User: The target is a bacterial DUF6036 domain-containing protein, and the binder is a 66-residue minibinder.

Target: MPSPVAELLRDLATSLDGLDVEWYVFGAQAAIVHGAARLTADVDVTVLLPPAFSRRSLVEALAQFEPRFGDSHFLEHTRVIPVAHTATGIPVDLVLGGPGLEEAFAARAQRRIVEGVDLPVASAEDIVVMKILATRPKDLEDVAAVLSAQHASFDATYTRHTLVVLEQALGQSDLLPVFDRLWSATGGE

Starting binder: QKREERRKIFEKLQEKVDEKLKKIFEYLKKNNGYSDDEAEELLAFIARRLQKKMIRAFRELEEEEQ

Modelled complex:
């Protein structure tokens, strides 16, 4: 029997692939695809809506999901739409992405099998960037595991460039040292 | 009834993100290295990351209320 997460991902991918929108899975599920060794029910996706595609249309197209708040004022002003999968009760966060990095992440995403479901997954490099920004211990554990599993193919130069851009935009100098520490640990055998 | 209370909590979380973004926006105005469009795109990306982080924190608090 498929797991509750597999049921959710099947319904989600069927609905989103039926729309003319770009989207990708990130977060813990994407980290597992790239080699993180943990179990999670967390599901996070980014959806890039074209200007003519309303947020209400997105919510209505996700018929197997119930938005936490479905009124127009919330939908028009939120950055993230929390929904729940009706059959399993598992929450999904729909991040409403935009131009810039998220367009690049979507262009770099590759279709992968997750719990038996074919869906677009953010690249190892891009999930490392997002998790370093998130900074939780679980996120940094995921980064370490992904870097270890992907060491031979991981594009550290691209990842550093992205982190430099974010440091400059934020006026910070602490994202690269976190990446370099974790990267050195996987290559410093 | 309780849904309206929870909606107000989500709005408060959005306000806290906006407060953090004001500080970042002021810093960006001092830098000459980005076009206005690039700065706005980066700020929006950062805002979505912060909002996502805060929604996770809210969900954890709800689990404590059970």
């Amino acid at each position: 029997m498929p797991s509750p997460v597999a049921e959710l991902l099947r319904d989600l991918a069927t609905s989103l692939d039926g729309l003319d929108v770009e989207w990708y899975v990130f977060g813990a599920q994407a980290a597992i695809v790239h080699g993180a060794a943990r179990l999670t029910a967390d599901v996070d996706v980014t959806v890039l809506l074209p200007p003519a595609f309303s947020r209400r249309s997105l919510v209505e197209a996700l018929a197997q999901f119930e938005p936490r708040f479905g009124d127009s004022h919330f939908l028009e002003h939120t950055r993230v739409i929390p929904v729940a999968h009706t059959a399993t009760g598992i929450p999904v966060d729909l991040v409403l992405g935009g131009p810039g990095l998220e367009e690049a992440f979507a262009a770099r995403a590759q279709r992968r099998i997750v719990e038996g479901v074919d869906l677009p997954v953010a690249s190892a490099e891009d999930i490392v960037v997002m998790k370093i920004l998130a900074t939780r211990p679980k996120d940094l554990e995921d980064v370490a595991a992904v870097l270890s599993a992907q060491h031979a193919s991981f594009d550290a130069t691209y990842t550093r460039h992205t982190l430099v851009v974010l440091e400059q935009a934020l006026g910070q100098s602490d994202l690269l040292p976190v990446f370099d520490r974790l990267w050195s640990a996987t290559g410093g055998e | 009834q309780k849904r309206e209370e929870r909606r107000k909590i989500f709005e408060k979380l959005q306000e806290k993100v906006d407060e953090k973004l004001k500080k970042i926006f002021e810093y960006l105005k001092k830098n000459n290295g980005y076009s206005d469009d690039e700065a706005e795109e980066l700020l929006a990306f950062i805002a979505r990351r912060l909002q996502k982080k805060m929604i996770r924190a809210f969900r954890e608090l709800e689990e404590e209320e059970q």

What is the site like?

Advisor: The binder's two helices lie across target helices, strands and loops. The site mixes hydrophobic residues, including Phe69, Leu101, Phe105 and Leu166, with charged ones such as Asp44, Arg79, Asp93 and Glu102. All structures and binding outcomes here are computed, not measured.

User: Does swapping binder Gln51 to Ser retain, exceed or fall short of the starting design's binding?

Advisor: It is predicted to fall short. Gln51, on the second helix, hydrogen-bonds to target Arg79 and rests against Arg79 and Val80. Serine keeps only the Arg79 packing, probably because it is too short to reach further.

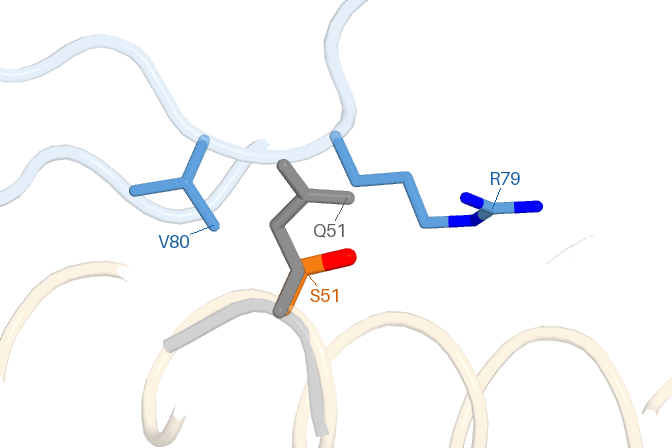
Gln51 to Ser beside target Arg79 and Val80, with the old side chain gray, the new one orange and target residues blue. In every panel, a dashed line is a polar contact in that particular model; a bond that most other predictions lack is treated as absent in the text.

User: Give me a call on Phe58 to Met: keep, cut or indifferent?

Advisor: Indifferent; predicted binding is flat. Both side chains only graze target Arg68 from the second helix, so the swap changes little.

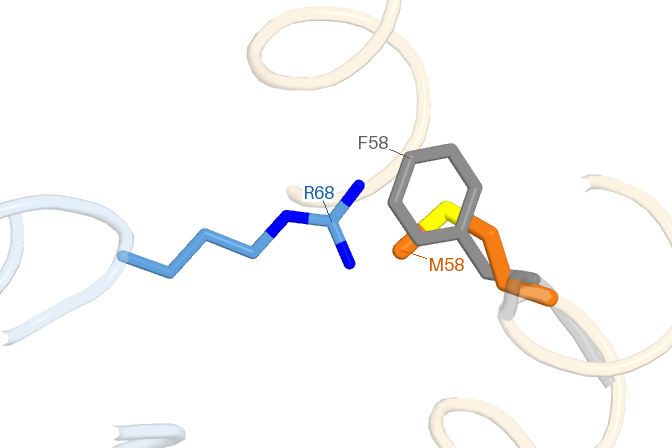
Phe58 to Met near target Arg68.

User: Is Ala47 to Tyr likely to hurt the interaction?

Advisor: Yes, it is predicted to hurt. Both residues sit against target Arg79, but with tyrosine, binder Asp18 loses its salt bridge to that arginine. The large ring may crowd it.

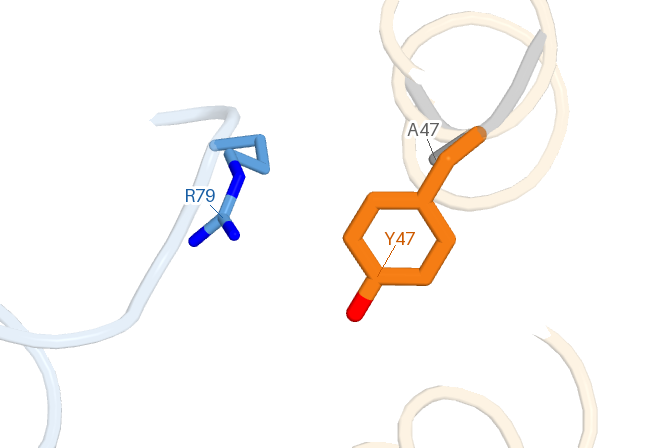
Ala47 to Tyr against target Arg79.

User: How does Tyr27 to Asn compare?

Advisor: It exceeds the starting design in predicted binding. On the first helix, tyrosine lies against target Leu170 and Gly171. Asparagine instead hydrogen-bonds to the backbone of target Ala169, while binder Asn31 gains a bond to the backbone of target Gln168. A small amide plausibly suits the exposed backbone where this target helix ends. This variant becomes the working design.

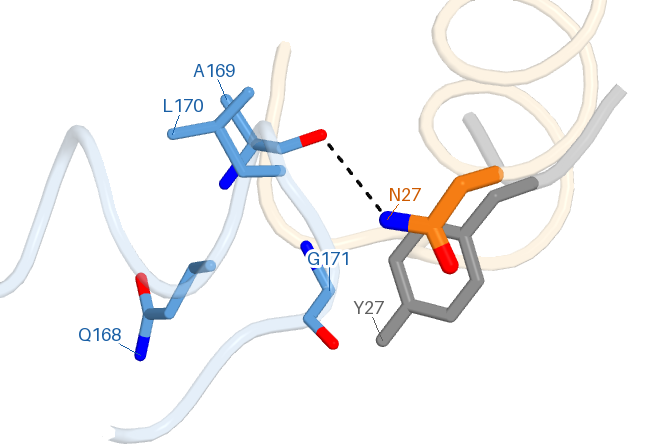
Tyr27 to Asn beside target Gln168, Ala169, Leu170 and Gly171.

User: Keep or cut Glu11 to Arg?

Advisor: Indifferent; modelled binding stays level, so Glu11 remains. Neither residue holds a steady target contact from this first-helix position, which may be why reversing the charge is tolerated.

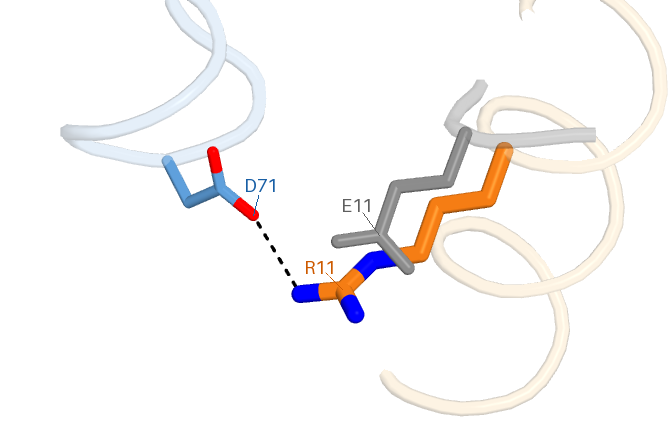
Glu11 to Arg near target Asp71, with the old binder laid onto the new pose.

User: Would Phe45 to Leu harm the interaction?

Advisor: Yes, severely, in the prediction. Phe45 reaches from the second helix into a pocket of target Leu101, Glu102, Phe105, Leu133 and Leu166. With leucine, the binder cannot be placed reliably, so its contacts are unknown. Hydrophobic character alone seems insufficient; the pocket probably needs the ring's size and shape.

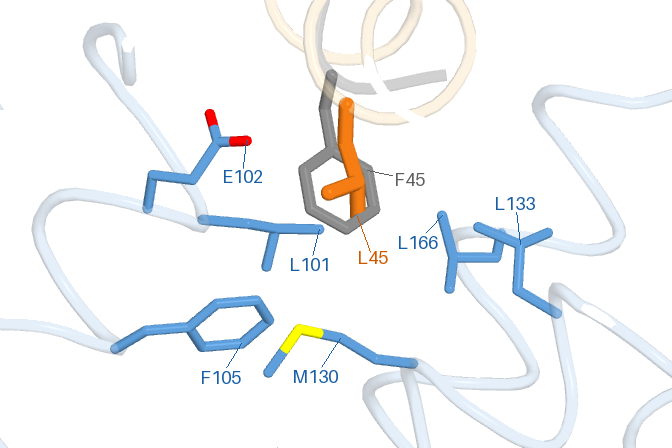
Phe45 to Leu among target Leu101, Glu102, Phe105, Met130, Leu133 and Leu166.

User: Does Arg6 to Gln match, beat or trail the working design?

Advisor: It is predicted to match it. Arg6, early in the first helix, sits near the similarly charged target Arg68. Glutamine removes that pairing and touches target Phe69, but this brings no clear gain, so Arg6 stays.

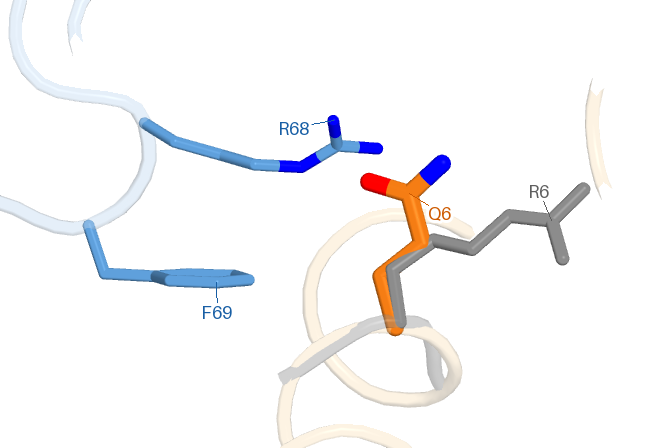
Arg6 to Gln near target Arg68 and Phe69.

User: Your call on Gln14 to Tyr?

Advisor: Cut; predicted binding worsens. Either residue just brushes target Thr78, which explains little. Further along the first helix, binder Asn27 and Asn31 lose their hydrogen bonds to the target backbone, so the ring may shift how that helix sits.

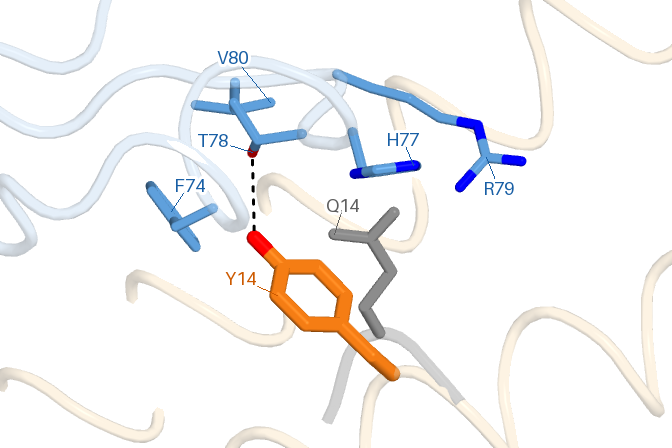
Gln14 to Tyr near target Phe74, His77, Thr78, Arg79 and Val80.

User: Is Tyr34 to Leu likely to do damage?

Advisor: No, the predicted interaction stays about the same. From the loop between the binder's helices, Tyr34 hydrogen-bonds to target Gln168 and the backbone of Val165 and Ala169. Leucine makes no lasting contact, so those bonds apparently add little. Tyr34 stays.

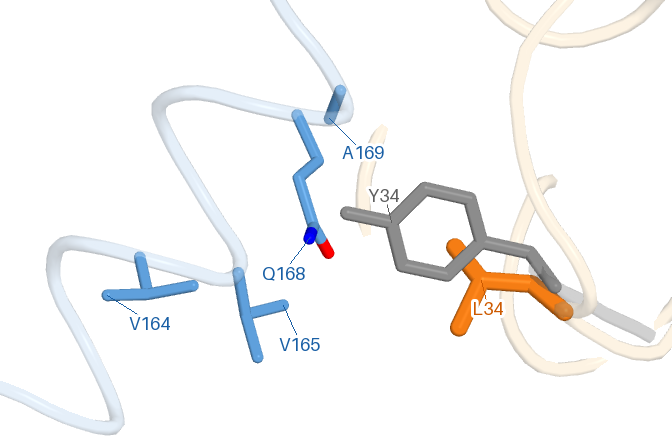
Tyr34 to Leu beside target Val164, Val165, Gln168 and Ala169.

User: Where does Ala57 to Leu stand against the working design?

Advisor: It is expected to retain the same binding. Neither side chain engages the target steadily from this second-helix position, so the added bulk finds nothing to grip. The swap is not adopted.

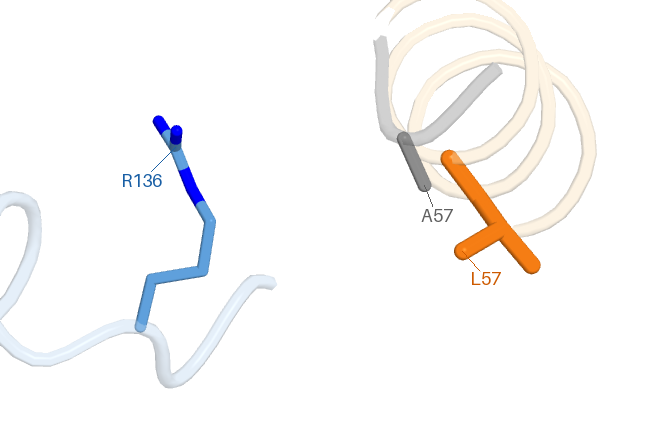
Ala57 to Leu near target Arg136.

User: Phe45 to His: keep, cut or indifferent?

Advisor: Cut; predicted binding falls sharply. Histidine still touches target Leu101, Glu102 and Phe105, and adds a hydrogen bond to Glu102, but loses Leu133 and Leu166. Binder Arg49 and Lys52 also lose salt bridges to target Glu102 and Asp93, respectively. Together with the leucine result, this suggests the pocket needs a ring that is both large and nonpolar.

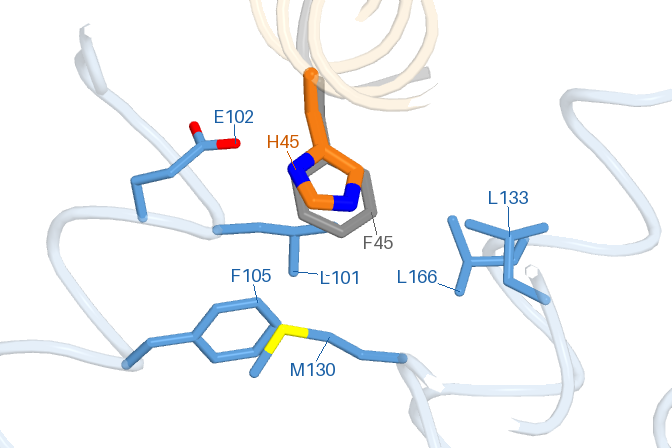
Phe45 to His among target Leu101, Glu102, Phe105, Met130, Leu133 and Leu166.

User: Should Ile55 to Lys be expected to hurt?

Advisor: Yes, predicted binding weakens. Ile55, on the second helix, rests on target Val80. Lysine touches both Val80 and Pro82, but brings a charge to a nonpolar patch, a likely cost. Binder Arg7 also loses hold of target Phe69 and Asp71.

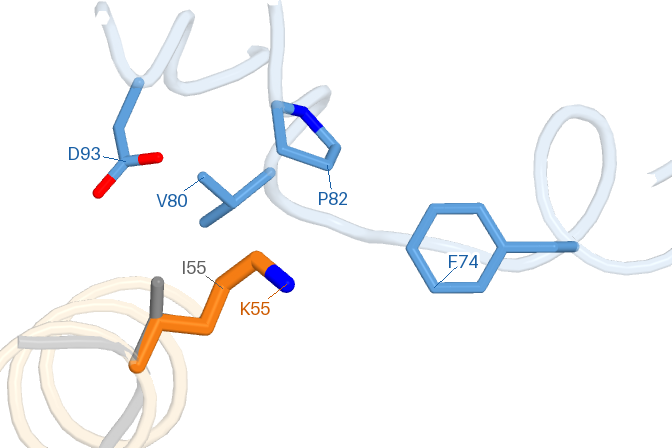
Ile55 to Lys near target Phe74, Val80, Pro82 and Asp93.

User: Does Val17 to Phe exceed, retain or fall short of the working design's binding?

Advisor: It falls short in the model. Valine, on the first helix, skims target Arg79, whereas phenylalanine finds no steady partner, and binder Phe10 comes off target Phe69. The ring may disturb the helix's placement, though the contacts leave the cause unclear.

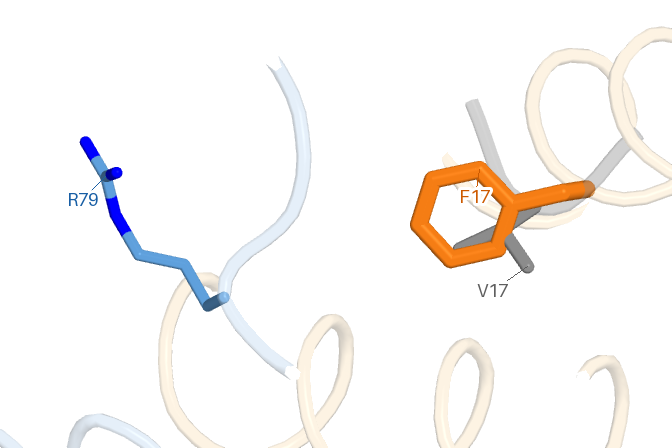
Val17 to Phe near target Arg79.

User: What's the call on Gln51 to Tyr?

Advisor: Indifferent; computed binding is flat, so Gln51 stays. Tyrosine trades packing on target Arg79 and Val80 for packing on His77 and Thr78. Unlike serine, it may be long enough to replace what it gives up.

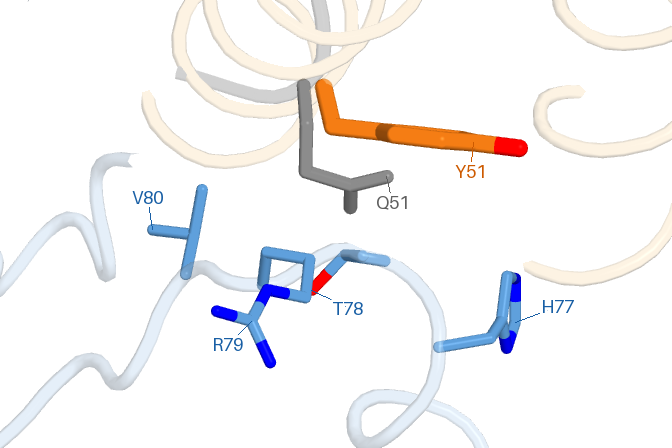
Gln51 to Tyr beside target His77, Thr78, Arg79 and Val80.

User: Is Ala47 to Leu likely to harm binding?

Advisor: Yes, the prediction is weaker. Alanine nestles against target Arg79, while leucine hardly meets it, and binder Arg48 now lies near that like charge. Since tyrosine also fares worse, this second-helix position seems to have little spare room.

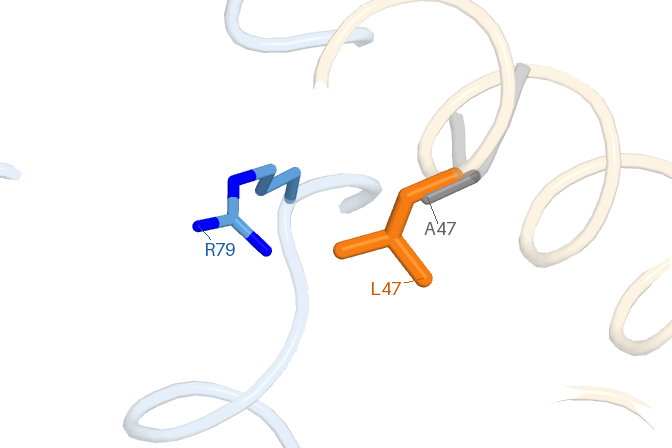
Ala47 to Leu beside target Arg79.

User: How does Arg6 to Trp compare with the working design?

Advisor: It exceeds it in predicted binding and is carried forward. Tryptophan removes the positive charge near target Arg68 and touches that residue only lightly. Charge relief alone is an unlikely explanation, since glutamine gives no gain. Binder Gln51 adds hydrogen bonds to target Thr78 and the Arg79 backbone, but these also appear in weaker variants. The contacts do not explain the improvement.

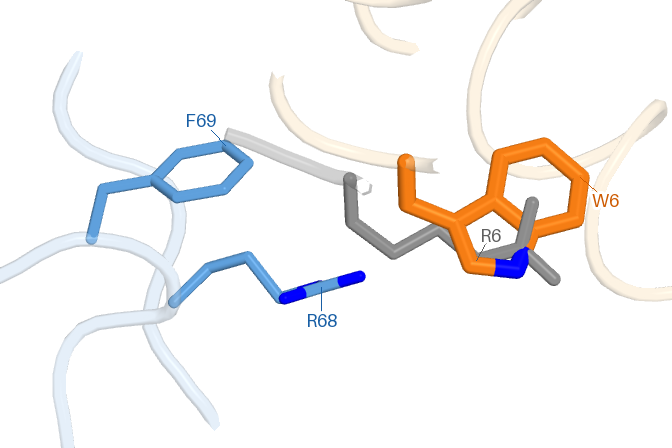
Arg6 to Trp near target Arg68 and Phe69.

User: Which design is best overall?

Advisor: The one combining Tyr27 to Asn with Arg6 to Trp. It is predicted to bind far better than the start, with a confidently modelled interface.

Final binder: QKREEWRKIFEKLQEKVDEKLKKIFENLKKNNGYSDDEAEELLAFIARRLQKKMIRAFRELEEEEQ

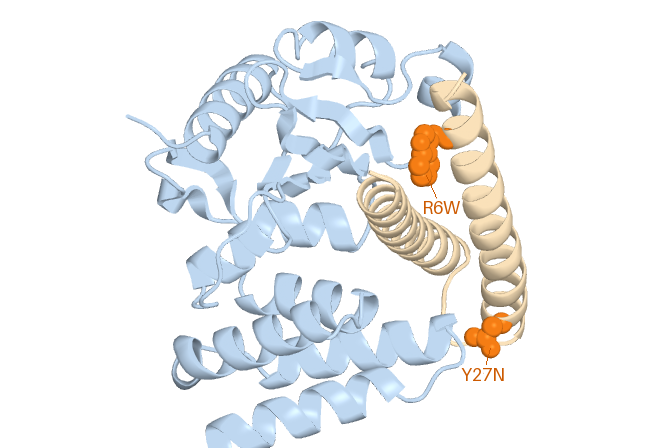
The final complex, with the target pale blue, the binder pale orange and the side chains that differ from the start as orange spheres.

User: What does this target want from a binder?

Advisor: The predictions favor phenylalanine at binder position 45, filling the pocket lined by target Leu101, Phe105, Leu133 and Leu166. Along the same helix, they favor a small residue at 47, a long one such as glutamine or tyrosine at 51, and nonpolar isoleucine at 55. On the first helix, they favor asparagine at 27 to meet the target backbone and, for unclear reasons, tryptophan at 6.

Salt bridges also line the modelled interface, though no swap tests them directly. Binder Arg48 and Arg49 pair with target Glu102, binder Lys52 with target Asp44 and Asp93, and binder Arg59 with target Asp93. Binder positions 11, 34, 57 and 58 tolerate the swaps tried.

The predictions argue against a smaller or polar residue at binder position 45, bulk at 47, serine at 51, lysine at 55, and aromatic rings at 14 or 17.